# A minibinder for a Flavobacteriales methyltransferase domain protein

The target was the methyltransferase small domain-containing protein from a Flavobacteriales bacterium.

Target sequence: MKIISGSKKSHVIRAPNNLSIVRPTSGLVKESLFNILNNYFIFNEIKVLDLYAGIGNISYEFGSRGCNEIDSVDINFRCTNFIKKMAKELNFKIKTFTLSVDKFIMKNESKYDIIFADPPYPFLDKKYTDLINSIFDFNMINKGGLLVIEHHKKIELNKHKMFYFDKTYGGTTLSFFKKASL

Starting binder sequence: SEEEREIEELFAQLQKAFEREENKEARRIARKLMRILKKKGDKKAKEDYEEVKDLLELIDERIEEEQ

In silico complex, binder last:
Amino acid sequence: MKIISGSKKSHVIRAPNNLSIVRPTSGLVKESLFNILNNYFIFNEIKVLDLYAGIGNISYEFGSRGCNEIDSVDINFRCTNFIKKMAKELNFKIKTFTLSVDKFIMKNESKYDIIFADPPYPFLDKKYTDLINSIFDFNMINKGGLLVIEHHKKIELNKHKMFYFDKTYGGTTLSFFKKASL
Amino acid sequence: SEEEREIEELFAQLQKAFEREENKEARRIARKLMRILKKKGDKKAKEDYEEVKDLLELIDERIEEEQ
């Protein structure tokens, strides 16, 4: 994979063969995501959470674009160790957590401006709803913050009360959620 | 090689046991894997050893919490 923009633009990151990604975020989807986020945030002023981080594709984009507070969560210890090694090599401030997302949410004491989640397939509609509810029930998002979920276009999340909008790119949808205005 | 295949199979078993919270089994596999990696001793094996050691610390914390 390749970093699209920022201090490490065009840097190629090669995952070991034993950490192959079944469904990596495409360059188009990643570019569109960050173009959208750039309308809402100044990256060096925010804290971000990357759930189901894998080998860190999204986390490195945030780091390259100047974010200094990045938490990356994955249950696969070889993935989180790869992220830790790469963050050191690229001089990014990424903190890694090797545990399930459910347990991370239960133990978390931080709030985030952006939470990104790309759960592994298969992930049923109910599991997406449970994830969204958990993040908001545990009050994990700062005022003005966004939850972003990458999912297959066949999954429909637009009926959730916290739903803001979505964008579809081929077979992939990015769904955005925020706290309701009081 | 057969040894490298055995190592990768043990990593996969370790990951599954850790995810399932089968912590005593995960500890047993981690300890076995560390012994094999220490004996092998090349640069990759030393790096893999440290990865498993870090995971073993998390496993031990889980087991302690199960008292």

All structures and outcomes described here were predicted by a model, and none was measured in an experiment.

1. The first design made the replacements Q15R/F18I in the starting binder, which served as the baseline. In the binder's first helix, Q15 hydrogen-bonded to the backbone of target I75 and F77 and lay against N76 and F77, while F18 rested on target I75 and T98. The design came out far behind in the prediction, and the model could not place it reliably on the target. Arginine is longer than glutamine and may have been unable to reach the same backbone groups, while isoleucine offers less surface than an aromatic ring. Either change could have been responsible.

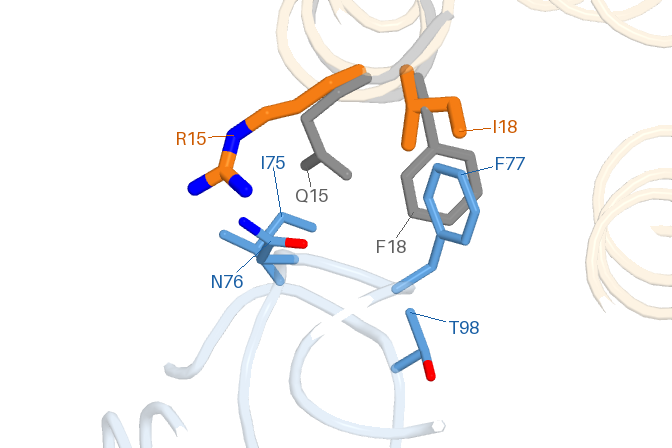
Binder replacements Q15R/F18I beside target I75, N76, F77 and T98, with old side chains in gray, new ones in orange and target residues in blue. Each close-up shows one of several predicted models, with close polar atoms joined by dashes; a bond that most other predictions lack is treated as absent in the text.

2. The replacement L55K changed a leucine in the binder's third helix that leaned on the ring of target F77. The modelled interaction got much weaker, and no dependable bound arrangement emerged. Lysine probably brought a charge into a nonpolar contact, where it would be costly to strip of water.

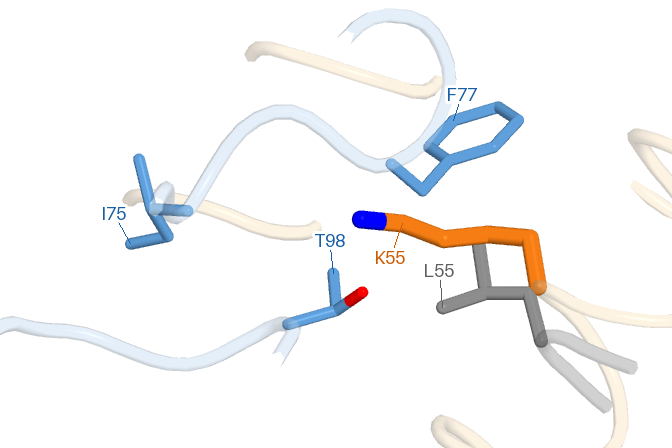
Binder replacement L55K with target I75, F77 and T98.

3. In E8A/Q15V, both replacements fell in the first helix. Binder E8 had formed a salt bridge with target R78, and Q15 had supplied the hydrogen bonds to the backbone of target I75 and F77. This design was a far poorer predicted binder, with an uncertain position on the target. Alanine cannot form a salt bridge and the valine side chain cannot hydrogen-bond, so either loss, or both, may have mattered.

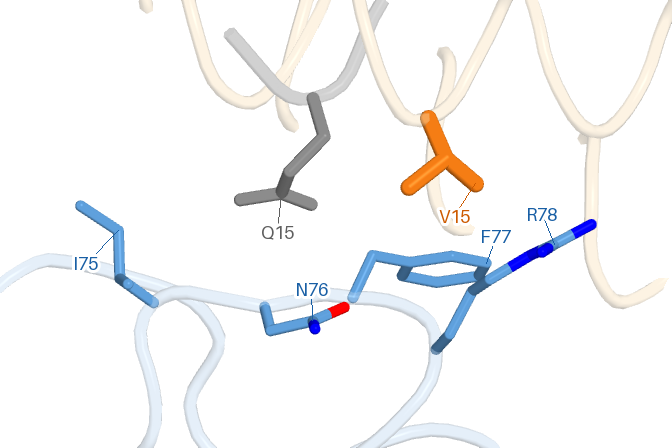
Binder replacement Q15V with target I75, N76, F77 and R78.

4. Next came Q15I/E51F. Binder Q15 sat against the target stretch from I75 to F77, and E51, in the third helix, paired with target R78 and touched N81. By the model, the design was much less likely to bind, and it had no well-defined docking position. Isoleucine would have given up the backbone hydrogen bonds, and phenylalanine traded a charge for a bulky ring. Their effects could not be separated.

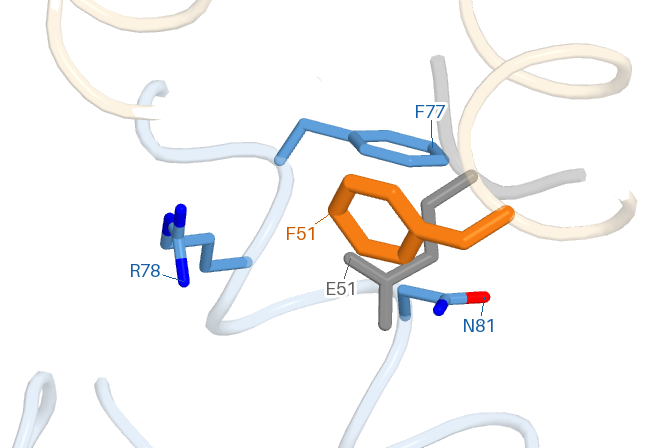
Binder replacement E51F with target F77, R78 and N81.

5. The replacement E51I was made alone, removing the binder glutamate that bridged to target R78 and touched N81. It came out ahead in the prediction and became the baseline. I51 kept the contact with target N81 and also settled against F77. Extra nonpolar cover for that ring apparently outweighed the lost salt bridge, perhaps because exposed ion pairs compete with water and often contribute only modestly.

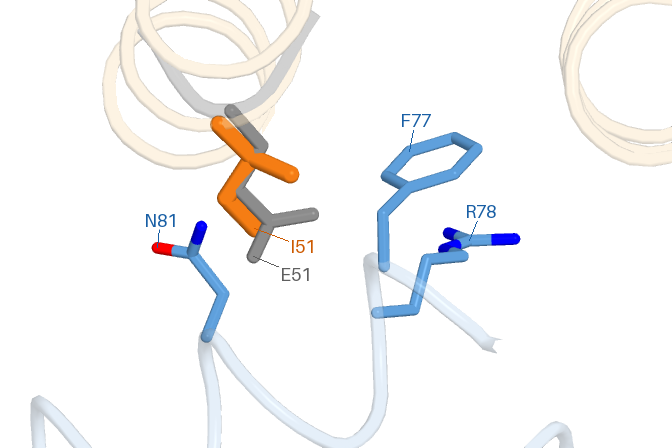
Binder replacement E51I with target F77, R78 and N81.

6. On this baseline, L14F/Q15Y put aromatic rings at adjacent positions in the first helix. Binder L14 had touched target F77, and Q15 had hydrogen-bonded to the nearby backbone. The predicted interaction weakened sharply, leaving no trustworthy model of the complex. The larger side chains may have crowded F77, and a tyrosine hydroxyl was unlikely to sit where the glutamine amide had been.

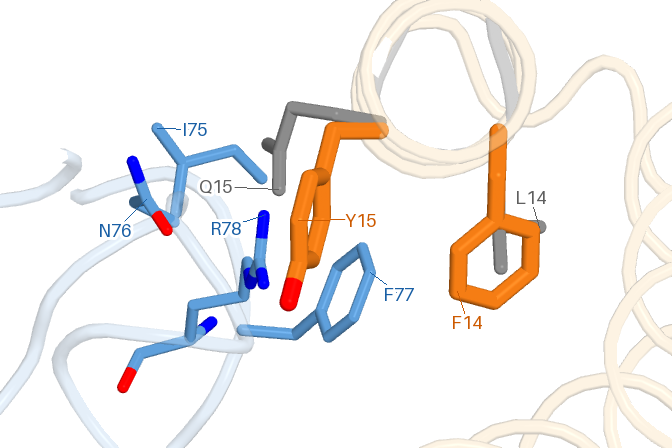
Binder replacements L14F/Q15Y with target I75, N76, F77 and R78.

7. With Q15D, the only change was to the binder glutamine that bonded to the backbone of target I75 and F77. The design fell far behind the baseline in the prediction, and its placement was unresolved. Aspartate is polar, but it is shorter, charged and normally unable to donate a hydrogen bond. Polarity alone therefore seemed insufficient at this position.

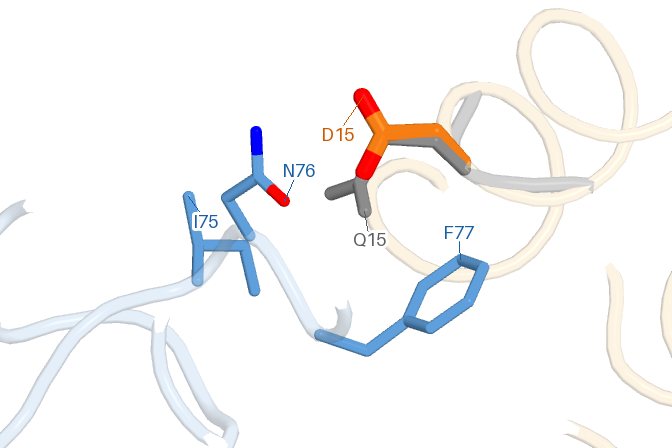
Binder replacement Q15D with target I75, N76 and F77.

8. The single replacement Q15V exchanged the same binder glutamine, which also lay against target N76 and F77, for a small branched side chain. The result was a much poorer predicted binder that the model could not dock convincingly. Valine probably left target backbone groups without a partner, and it also favors helices less than glutamine does. Since E8 was intact here, the valine alone might have accounted for the outcome of design 3, although that design had a different baseline.

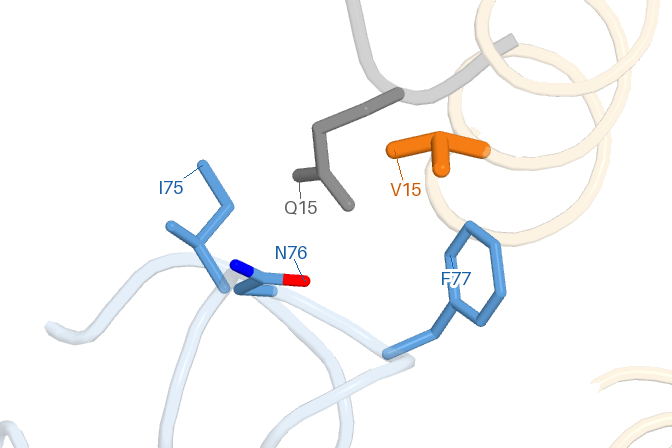
Binder replacement Q15V with target I75, N76 and F77.

9. The pair L14V/E21R shortened the binder leucine touching target F77 and reversed the charge of E21, a binder loop residue that formed a salt bridge with target K103. The modelled interaction got far weaker. V14 still touched target F77, and binder L58 gained a contact with target T98, but R21 now held a positive charge close to K103. Turning attraction into repulsion was a plausible cause, although a cost from the smaller valine could not be excluded.

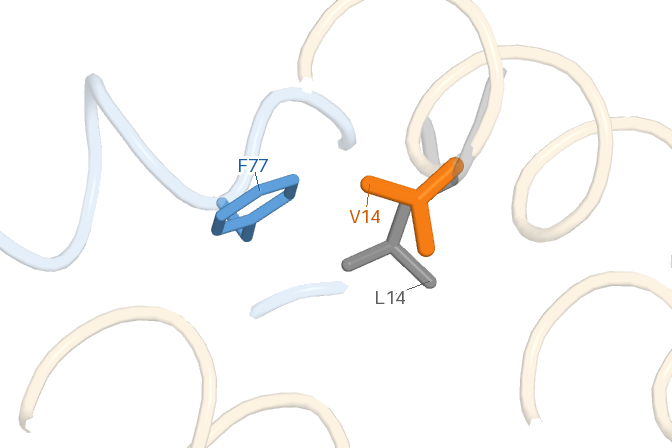
Binder replacement L14V with target F77.

10. The same positions were changed in L14P/E21Q, again starting from the binder leucine against target F77 and the glutamate paired with target K103. Binding became much less likely, by the model, and no reliable complex was found. Proline lacks the backbone NH that a helix needs and may have distorted the first helix right beside Q15. Glutamine at position 21 also removed the charge that had attracted K103.

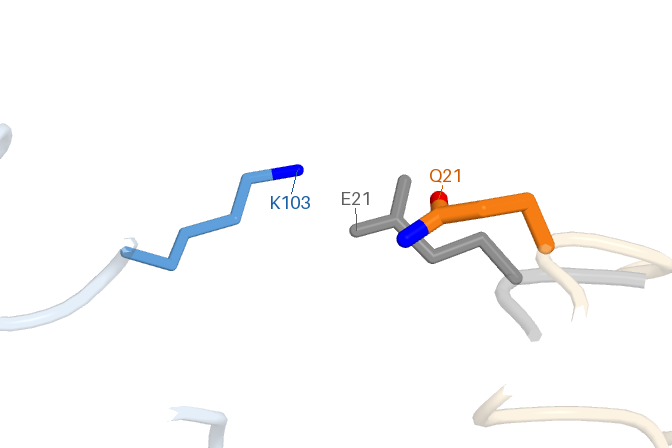
Binder replacement E21Q with target K103.

11. In F18Y/L55A, a hydroxyl was added to the binder ring resting on target I75 and T98, and the binder leucine against target F77 was trimmed. This was a better predicted binder, and both replacements entered the baseline. Y18 touched target I75 and F77 and hydrogen-bonded to the backbone of T98, while A55 still reached F77. Elsewhere, binder D48 gained a salt bridge with target R78, and binder F11 and L14 lost contact with F77. The new hydrogen bond may have helped, and alanine may have let the helices settle differently, but neither replacement was tested alone. Taken with design 2, this suggested that position 55 could lose bulk more readily than it could accept a positive charge.

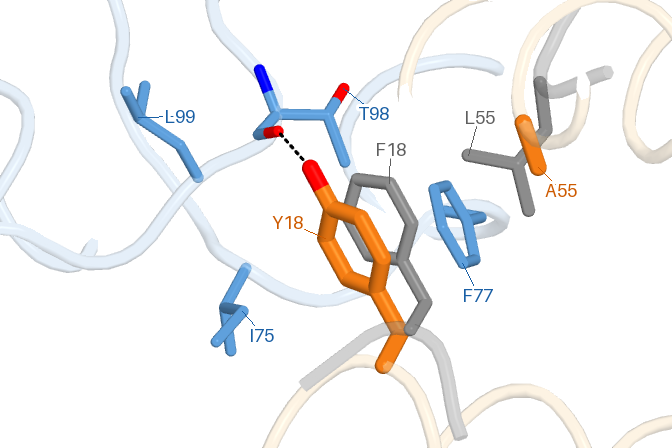
Binder replacements F18Y/L55A with target I75, F77, T98 and L99.

12. The replacements F11Q/D48N both concerned target R78. Binder F11, in the first helix, lay against that arginine, and D48, in the third, formed a salt bridge with it. The prediction put this design far behind, without a settled binding position. R78 would have lost an aromatic surface and a countercharge together, and neutral amides were probably weak substitutes, though the share of each was unknown.

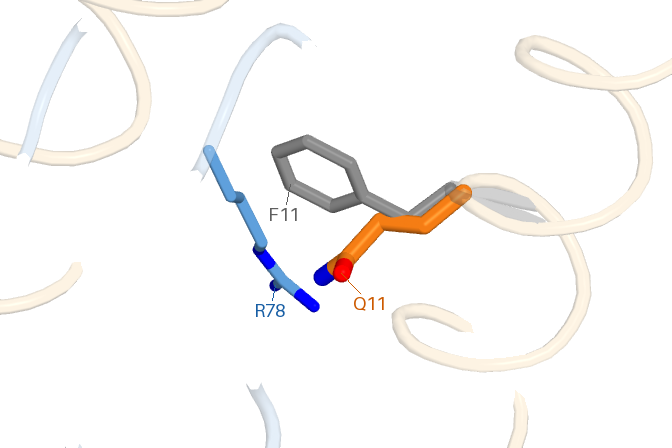
Binder replacement F11Q with target R78.

13. The design E8R/Q15I altered the binder glutamate paired with target R78 and the glutamine bonded to the backbone of target I75 and F77. Its modelled interaction was much weaker, and the binder's location was left in doubt. Arginine at position 8 would be expected to repel R78. However, every earlier design lacking Q15 had also fared badly in the prediction, so the cost of the charge reversal could not be judged.

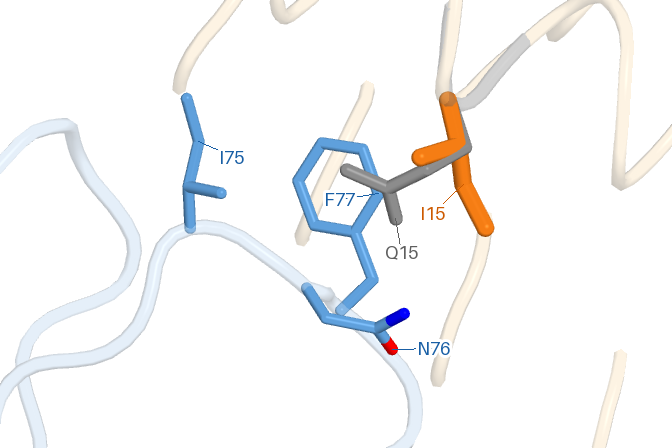
Binder replacement Q15I with target I75, N76 and F77.

14. In N23Y/D48E, binder N23 lay in the second helix and had no lasting contact with the target, while D48 paired with target R78. The design was more likely to bind, by the model, and both replacements were carried forward. E48 kept the salt bridge, and Y23 only grazed target K103. Binder E47 lost its salt bridge with target K85, and binder R62 came near the similarly charged target K107. The longer glutamate may have met R78 more comfortably, but these contacts did not clearly explain the gain.

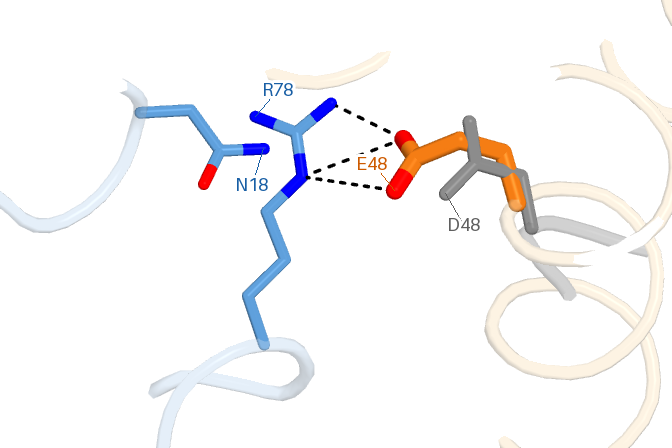
Binder replacement D48E with target N18 and R78.

15. The replacements Q15E/E21N changed the binder glutamine bonded to the backbone of target I75 and F77, together with the loop glutamate that lay against target K103 and paired with its charge. The design came out far behind in the prediction, with no convincing bound structure. Glutamate has nearly the shape of glutamine but replaces its donor NH2 with a charged oxygen, which may have suited that backbone poorly. Asparagine at position 21 also gave up the salt bridge, so the cause could not be assigned to one replacement.

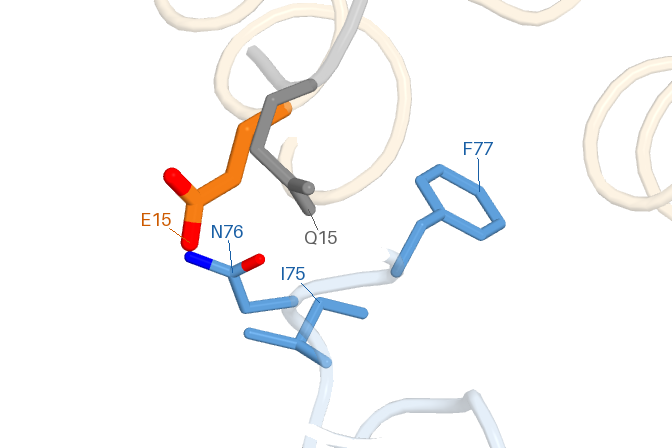
Binder replacement Q15E with target I75, N76 and F77.

The best design overall was design 14, which carried F18Y/N23Y/D48E/E51I/L55A. It was a far better predicted binder than the starting sequence, and the model was confident of its interface.

Final binder sequence: SEEEREIEELFAQLQKAYEREEYKEARRIARKLMRILKKKGDKKAKEEYEIVKDALELIDERIEEEQ

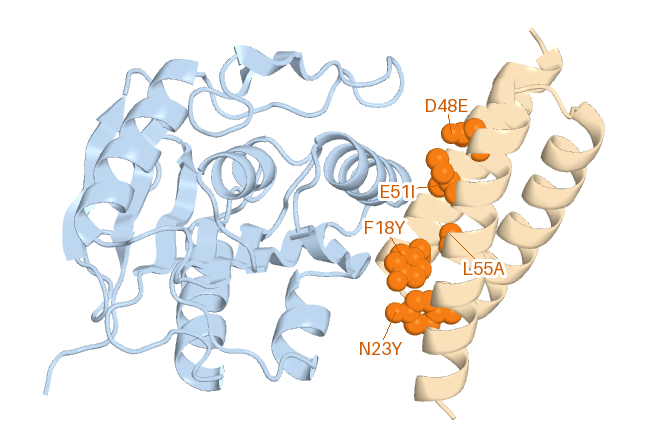
The whole final complex, with the target in pale blue, the binder in pale orange and side chains that differ from the start as orange spheres.

The predictions favored a binder that surrounded target F77 with nonpolar surface and hydrogen-bonded to the nearby backbone. Glutamine at binder position 15 was the clearest preference, since every design that replaced it fell far behind, including those with aspartate or valine as the only change. Around F77, the favored binder residues were an aromatic F11, a branched I51, a small A55 and Y18, which also bonded to the backbone of target T98. Of these, only I51 was shown to help the prediction on its own.

Around that center, the predictions favored acidic side chains facing the target's positive charges: binder E8 and E48 at target R78, and binder E21 at target K103. In the final model, binder D54 and E65 also paired with target K84 and K107, and binder L58 and R62 touched target T98 and L99, respectively, though these positions were never varied. The changes to avoid, by the model, were any replacement of Q15 among those tried and lysine at position 55. Designs with proline in the first helix, or with the charge removed or reversed at position 8, 21 or 48, were also disfavored, though each of those changes was tested only alongside another.